Designing a nanobody against an ArsR family regulator

A lysine, with its long hydrocarbon stem and charged tip, stands on a strand of the target, an ArsR family transcriptional regulator from Pseudomonadota. The site around it takes in neighbouring strands and a helix bearing a glutamine, a leucine and a glutamate. The binder is a nanobody. Every structure and effect described here is predicted, and none comes from measurement.

Target sequence: MNTTLTQTQAIDAAIASLDGAFFKALCEPPRVAVLKRVMQLGRADITEIAAELPQERSVVSRHLQVLLEAGIVRASKIGRQVFYEVDGPAIIQRLEAILHHTRMCCRG

Starting nanobody: QVQLQESGGGLVQPGGSLRLSCAASGFNFGRYIMSWVRQAPEKGLEWVSTINADGNDVYYKDSVKGRFTVSRDNAKNTLYLQMNSLKPEDAAQYYCARHGAGDDYDDDGYYDLRGQGTQVTVSS

Predicted complex (target, then binder):
Amino acid sequence: MNTTLTQTQAIDAAIASLDGAFFKALCEPPRVAVLKRVMQLGRADITEIAAELPQERSVVSRHLQVLLEAGIVRASKIGRQVFYEVDGPAIIQRLEAILHHTRMCCRG
Amino acid sequence: QVQLQESGGGLVQPGGSLRLSCAASGFNFGRYIMSWVRQAPEKGLEWVSTINADGNDVYYKDSVKGRFTVSRDNAKNTLYLQMNSLKPEDAAQYYCARHGAGDDYDDDGYYDLRGQGTQVTVSS
């Protein structure tokens, strides 16, 4: 079995690893403020997250949805409540993939 | 392009079994809490089961507990409902539903995506 990638395959993999959803999720200061709250609280429901933010609850909800879709936070149901937390392993895995494919495509 | 598609419904006798599937596409399925809900004629939408994004925690309506099993395969972007010991009162259109961000499961805002449904009929 040959595990060596062609240059075209390596370029395609590098570009795929730079999924725009991940980076776009981190580009808006109000959304980074929501992320910071989640990091500070560790695991929290939307009421706790929104409590010390200037945004209305519905805006915080939309930011959480973007962070969730991008794989930056995860949600879990415990009883009747939904809690959010930073998905550190998923973020690390994404960053490691980017680094790996960049090295394969773009020596440096 | 974001969609959910249910399948696996059909006609069974009381005591029979069915396995429902729900195929997800166009979104990061493994990030979302998912539910099965159902609607019988002349009734509103009824919650059946919920499963956490990683599949580790599951919740059931009391009337189906012990008979129904919800599961998911995040590698295949698929949600399942195994229904055993089916009763006439289980007959309904079954939908899989994606939870939107929020904390109210009984509001339309909690389910921000739902499929077309698949019909389960229980009769002799």

Residues are numbered sequentially along each chain, not by an antibody convention. At the start, the binder's N28, R31 and Y32, all in CDR1, gather around target L68 and E69, while I33 lies against the strands. CDR2 meets the lysine, K77, and CDR3 reaches target S61, Q65, R80 and Y84. Each step mutates the incumbent, the best design so far.

Step 1 makes N52Q+Y59T in CDR2, and predicted affinity is higher. Like the asparagine before it, Q52 hydrogen bonds to the backbone of target K77 and rests against that residue, though it no longer touches S76. The small T59 gives up the tyrosine's bonds to the backbone of target K77 and G79. These losses do not explain the gain, and this step cannot divide the credit. Both mutations enter the incumbent.

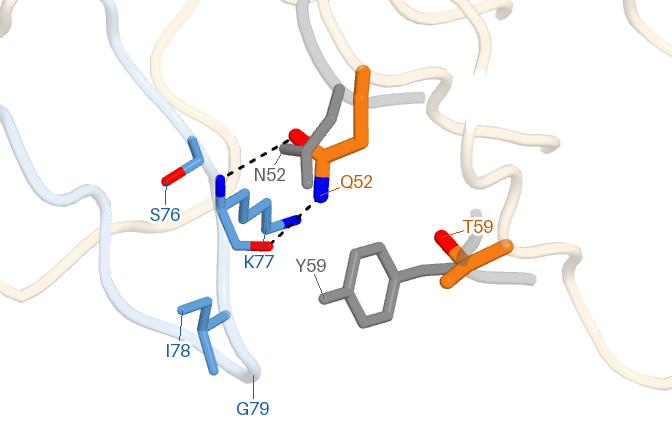
N52Q+Y59T beside target S76, K77, I78 and G79, with old side chains gray, new ones orange and target residues blue. Throughout, dashed lines are the polar contacts of just the one model drawn; the description keeps to bonds found in a majority of the models.

Step 2, N28R in CDR1, is expected to reduce affinity. The arginine keeps a hydrogen bond from its own backbone to target E69, but loses the asparagine's bond to the E69 backbone and brings a positive charge near target R94. Binder R31 also loses its bonds to the backbone of target L68 and V73. Charge repulsion may contribute, and the incumbent stays.

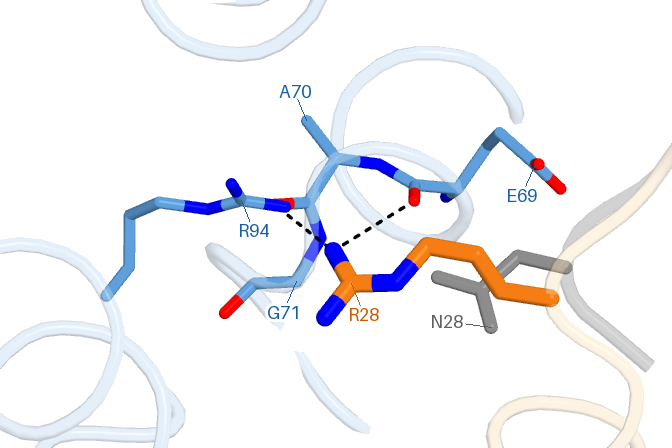
N28R with target E69, A70, G71 and R94.

Step 3 combines Q52N+D108E, and the variant is expected to be a weaker binder. The shorter N52 still bonds to the backbone of target K77 but no longer nestles against that residue. Position 108, in CDR3, has no lasting target contact with either acid. Either mutation could be responsible, and neither is kept.

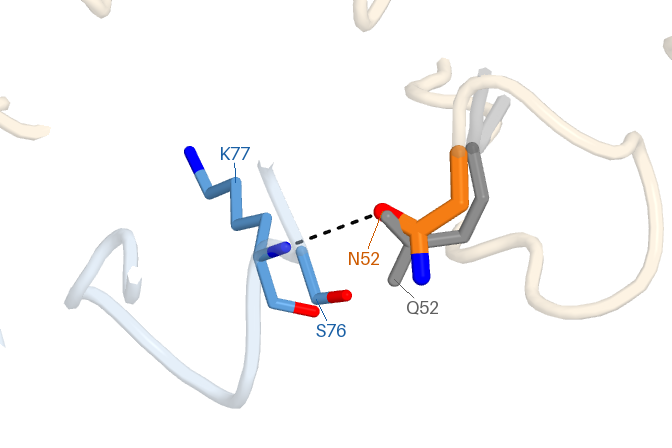
Q52N next to target S76 and K77.

Step 4 introduces H99Q in CDR3, which is predicted to be beneficial. The histidine only grazes target K77, whereas the glutamine hydrogen bonds to it and lies against target V82. A flexible, neutral amide can offer its oxygen to a lysine while its methylene groups meet a valine, which plausibly outweighs a lost backbone bond from binder A101 to target Q65. Q99 is carried forward.

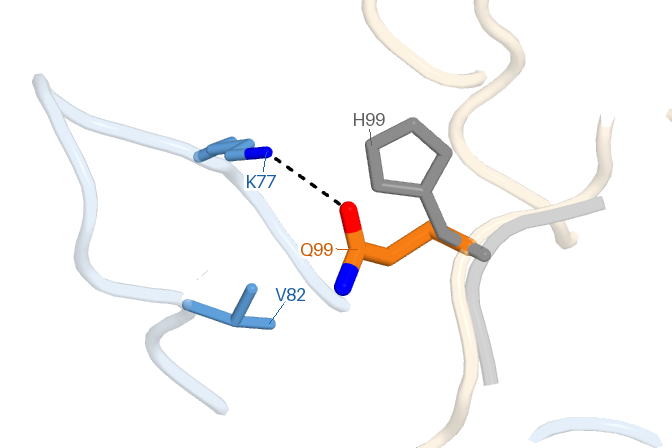
H99Q with target K77 and V82.

In step 5, N28L+D108T, the predicted effect is negative. Leucine touches target E69 and keeps the bond made through its own backbone, but its nonpolar side chain cannot bond to the E69 backbone. Binder R31 again lets go of target L68 and V73, while position 108 still has no stable partner. The visible changes lie in CDR1, although the two mutations are not separated. Both are dropped.

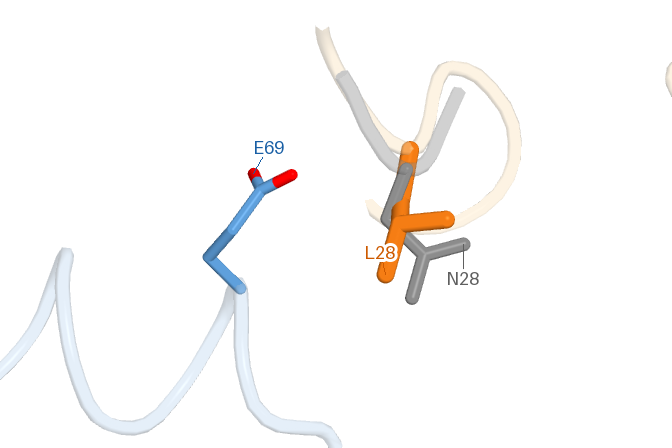
N28L beside target E69.

Step 6 is I33T in CDR1, and predicted affinity is far lower. In the incumbent, the isoleucine covers target A75, S76 and K77. With threonine, no reliable bound arrangement is found, so there are no new contacts to inspect. Threonine is also branched but is smaller and polar, which suggests that this stretch of strand needs a substantial hydrophobic partner. I33 stays.

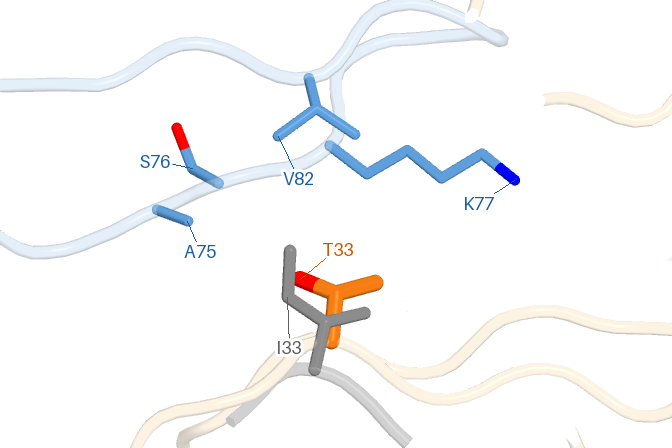
I33T with target A75, S76, K77 and V82.

Step 7, N28P, is predicted to be neutral. Proline leans on target E69 without the asparagine's hydrogen bonds. Binder R31 trades its bonds to target L68 and V73 and its salt bridge with D87 for a bond to the E69 backbone, ending up near target R94. Since this has no evident cost, the loss of R31's bonds cannot by itself explain steps 2 and 5. The incumbent is unchanged.

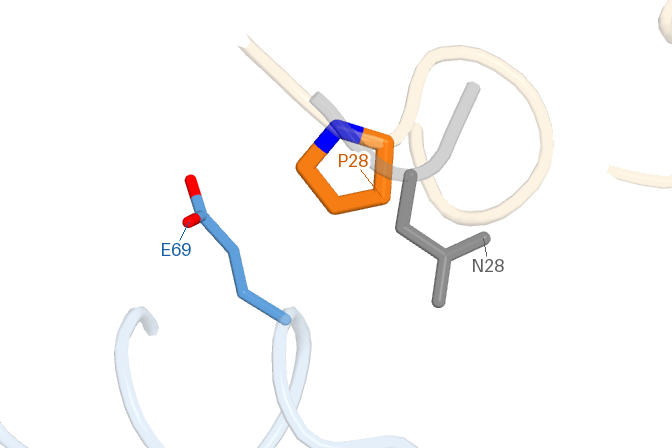
N28P next to target E69.

Step 8 makes Q52N alone, and it is expected to reduce affinity. Both amides bond to the backbone of target K77, and asparagine even adds contact with S76, so the contacts do not account for the result. Perhaps the longer glutamine reaches the backbone with less strain. The isolated reversal suggests that N52Q contributes to the gain in step 1, and Q52 is retained.

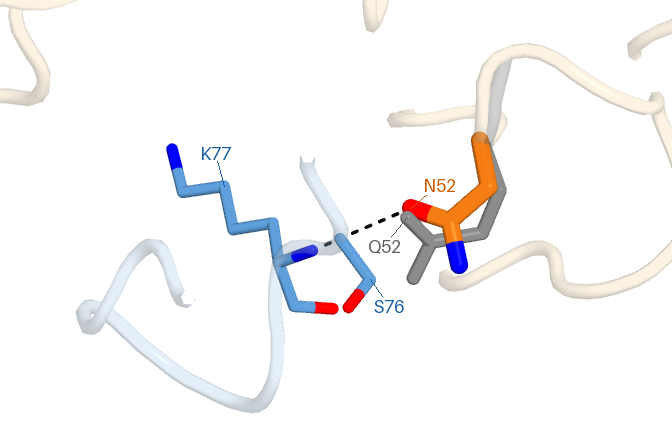
Q52N alongside target S76 and K77.

With Y32N in CDR1, step 9 leaves predicted affinity about the same. The tyrosine rests on target L68 and hydrogen bonds to E69. Asparagine gives up the leucine contact but bonds to both Q65 and E69, while CDR3 gains contact with target I46, R80 and Y84. These additions may offset the missing ring. The incumbent keeps Y32.

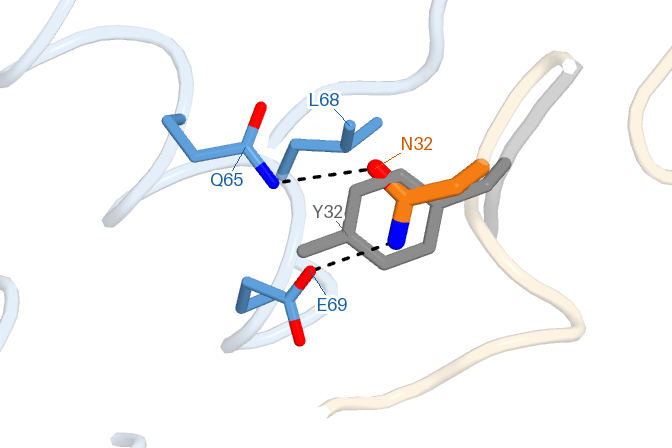
Y32N with target Q65, L68 and E69.

Step 10, D103N in CDR3, is expected to enhance affinity. The aspartate only brushes target I46. The asparagine hydrogen bonds to target D45 and to the backbone of V82, and sits against Q81. The two side chains are nearly the same size, but the amide adds a hydrogen bond donor and removes a charge that D45 would repel, which probably lets the loop settle here. N103 joins the incumbent.

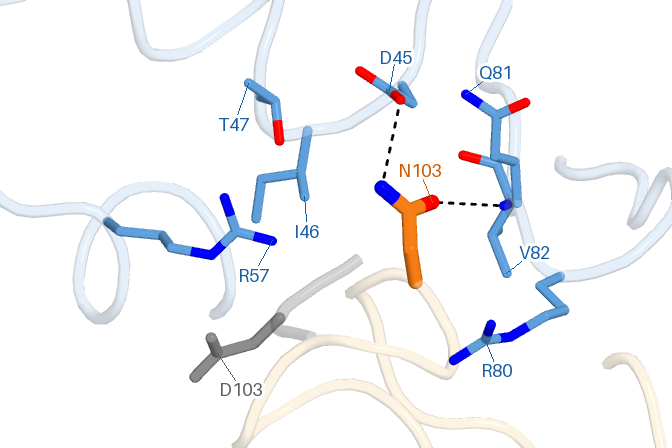
D103N, with the old binder laid onto the new pose, among target D45, I46, Q81 and V82.

Step 11 changes the next residue with D104Y, and the predicted effect is neutral. The aspartate forms a salt bridge with target K77 and a main-chain hydrogen bond with R80. Tyrosine merely lies against R80, and binder N103 loses its new contacts too. Compensation may come from bonds gained between binder Y32 and target Q65, and between binder T50 and target K77. The mutation is not adopted.

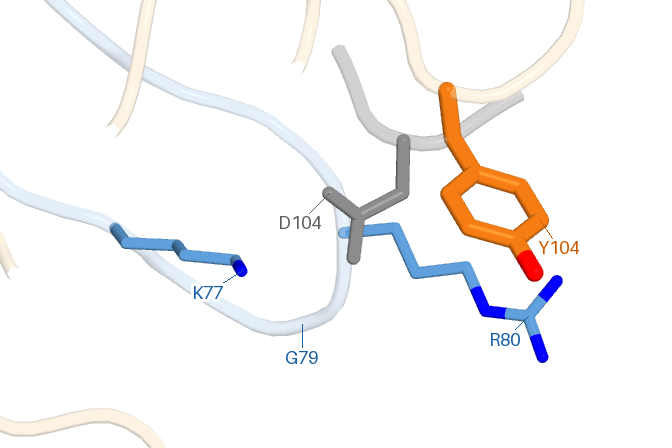
D104Y near target K77, G79 and R80.

Step 12, Y32K, is predicted to be deleterious. Locally the lysine looks well suited: it keeps contact with target L68, hydrogen bonds to Q65 and replaces the tyrosine's bond to E69 with a salt bridge. In CDR3, however, D104 loses its hold on target K77 and R80, and binder Y110 bonds to them instead. Step 11 tolerates a similar loss, so the contacts give no clear cause. One possibility is that stripping water from a charged side chain costs more than the salt bridge returns, a penalty that is smaller for tyrosine and asparagine. Y32 remains.

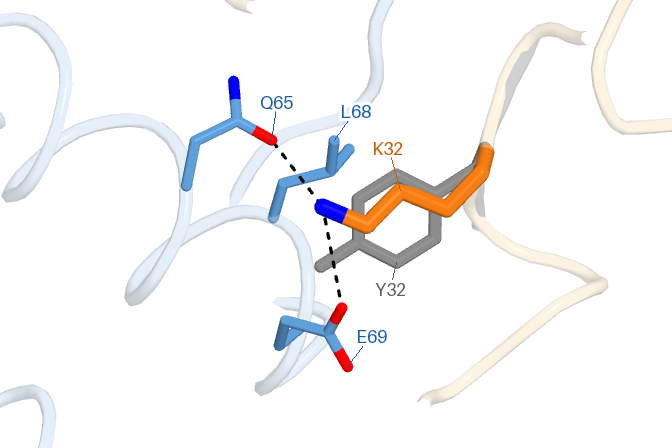
Y32K beside target Q65, L68 and E69.

Step 13 makes I33R+G100K, and the variant is expected to be a much weaker binder. In the incumbent, I33 lies along target A75 to K77, and G100 in CDR3 skims target V82 and Y84. The variant cannot be placed on the target with confidence. Long, positive side chains may crowd these strands and repel K77. That would fit the sensitivity of position 33 in step 6, but the share due to G100K is unknown. Both are discarded.

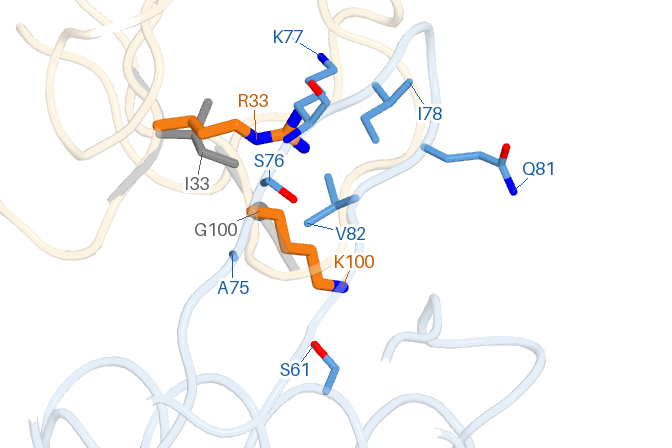
I33R+G100K, with the variant laid onto the earlier design's pose, near target S61, A75, S76, K77 and V82.

For step 14, F27Y+R31L in CDR1, predicted affinity is lower. Either ring at position 27 makes only glancing contact with target E69. R31 bonds to the backbone of target L68 and V73, touches L68 and G71 and pairs with D87, whereas leucine simply rests on E69. Losing the arginine's reach and polar tip is the likelier cause, though it is not tested alone. The incumbent stands.

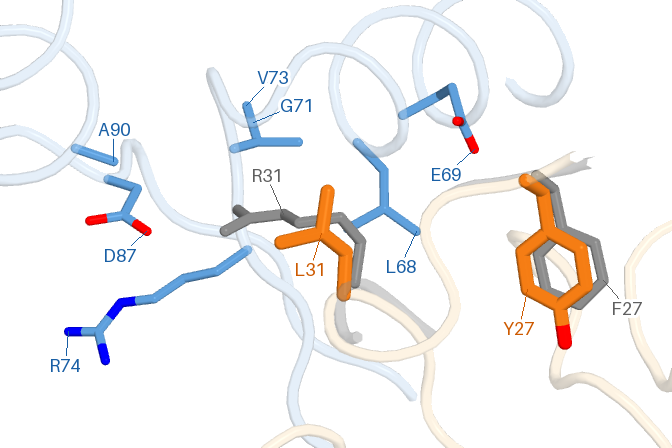
F27Y+R31L with target L68, E69, G71, V73 and D87.

Step 15, R98L at the base of CDR3, has a negative predicted effect. The arginine is only in marginal contact with target Q65, and leucine makes no persistent contact, so the interface offers little explanation. R98 may help to support the loop's shape, and it is kept.

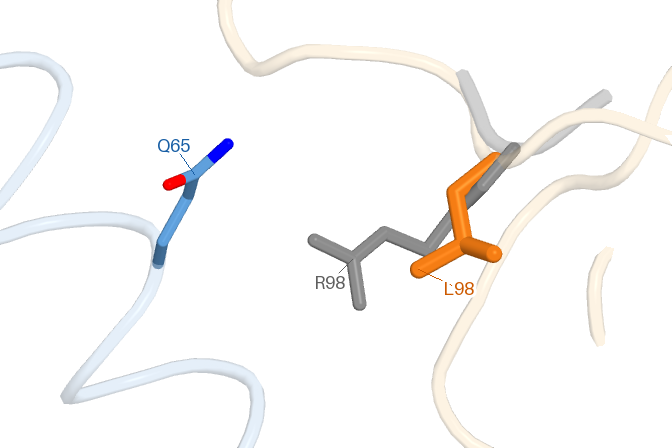
R98L near target Q65.

In step 16, N28Y is expected to leave affinity essentially unchanged. Tyrosine keeps the bond from its own backbone to target E69 and lies against that residue, but loses the bond to the E69 backbone. As with proline, binder R31 exchanges its polar links to target L68, V73 and D87 for a bond to the E69 backbone, close to R94. CDR1 seems to have more than one workable arrangement, though the contacts do not reveal why tyrosine and proline fare better than arginine. N28 stays.

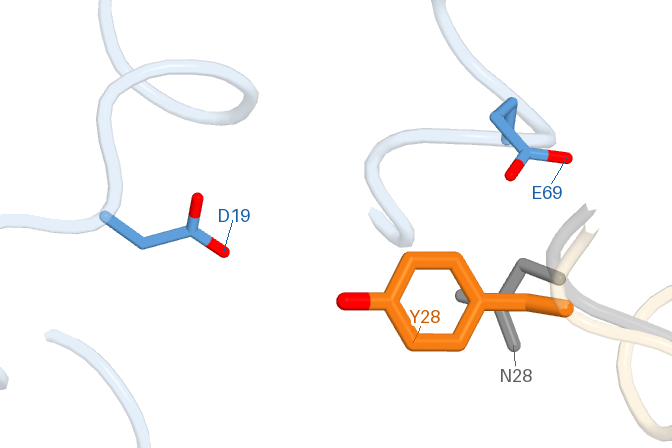
N28Y with target D19 and E69.

Step 17, N103D+D104Y, is predicted to be deleterious. Position 103 loses its contacts with target D45, Q81 and V82, and position 104 loses its bonds to K77 and R80. Both new residues only skim the surface around target R57. Because D104Y alone is neutral in the same incumbent, the comparison points to N103D. The asparagine's contacts are also absent in step 11, so the restored negative charge may matter more than the missing bonds. Neither mutation is kept.

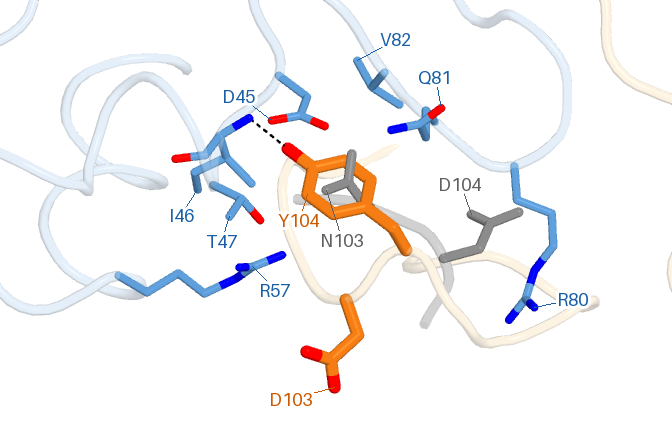
N103D+D104Y, with the old binder laid onto the new pose, among target D45, R57, R80, Q81 and V82.

The best design overall carries N52Q+Y59T+H99Q+D103N. It is expected to be a much stronger binder than the starting nanobody, and its interface is modelled with confidence.

Final nanobody: QVQLQESGGGLVQPGGSLRLSCAASGFNFGRYIMSWVRQAPEKGLEWVSTIQADGNDVTYKDSVKGRFTVSRDNAKNTLYLQMNSLKPEDAAQYYCARQGAGNDYDDDGYYDLRGQGTQVTVSS

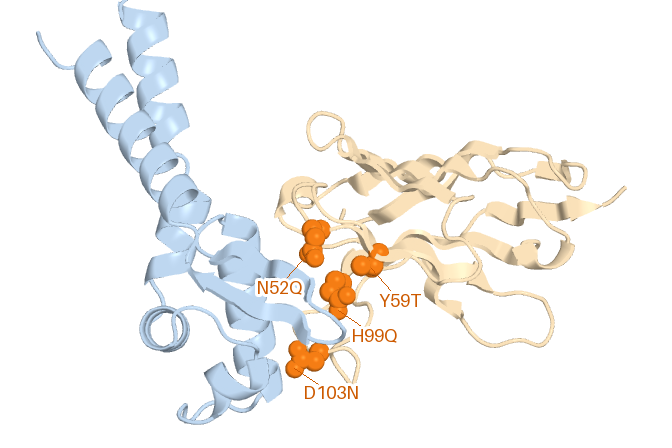
The whole final complex, with the target pale blue, the binder pale orange and the side chains of N52Q+Y59T+H99Q+D103N as orange spheres.

Along the target's strands, the predictions favor a hydrophobic contact supported by neutral amides. Binder I33 covers target A75 to K77, Q52 bonds to the K77 backbone, Q99 engages K77 and V82, and N103 reaches D45 and the V82 backbone. The binder's acids find basic partners in the final model, D104 with target K77, and D106 and D108 with target R57, although D104 can give way to tyrosine and the value of the R57 pairs is not isolated.

On the helix side, the predictions favor keeping binder R31 near target L68 and D87, and an uncharged, hydrogen-bonding residue such as tyrosine or asparagine at position 32, facing target Q65 and E69. Binder position 28 accepts asparagine, proline or tyrosine, and R98 is worth preserving despite its slight contact. The predictions argue against a positive charge at binder position 28 or 32, a shorter amide at 52, an acid at 103 and, most strongly, a polar replacement for I33.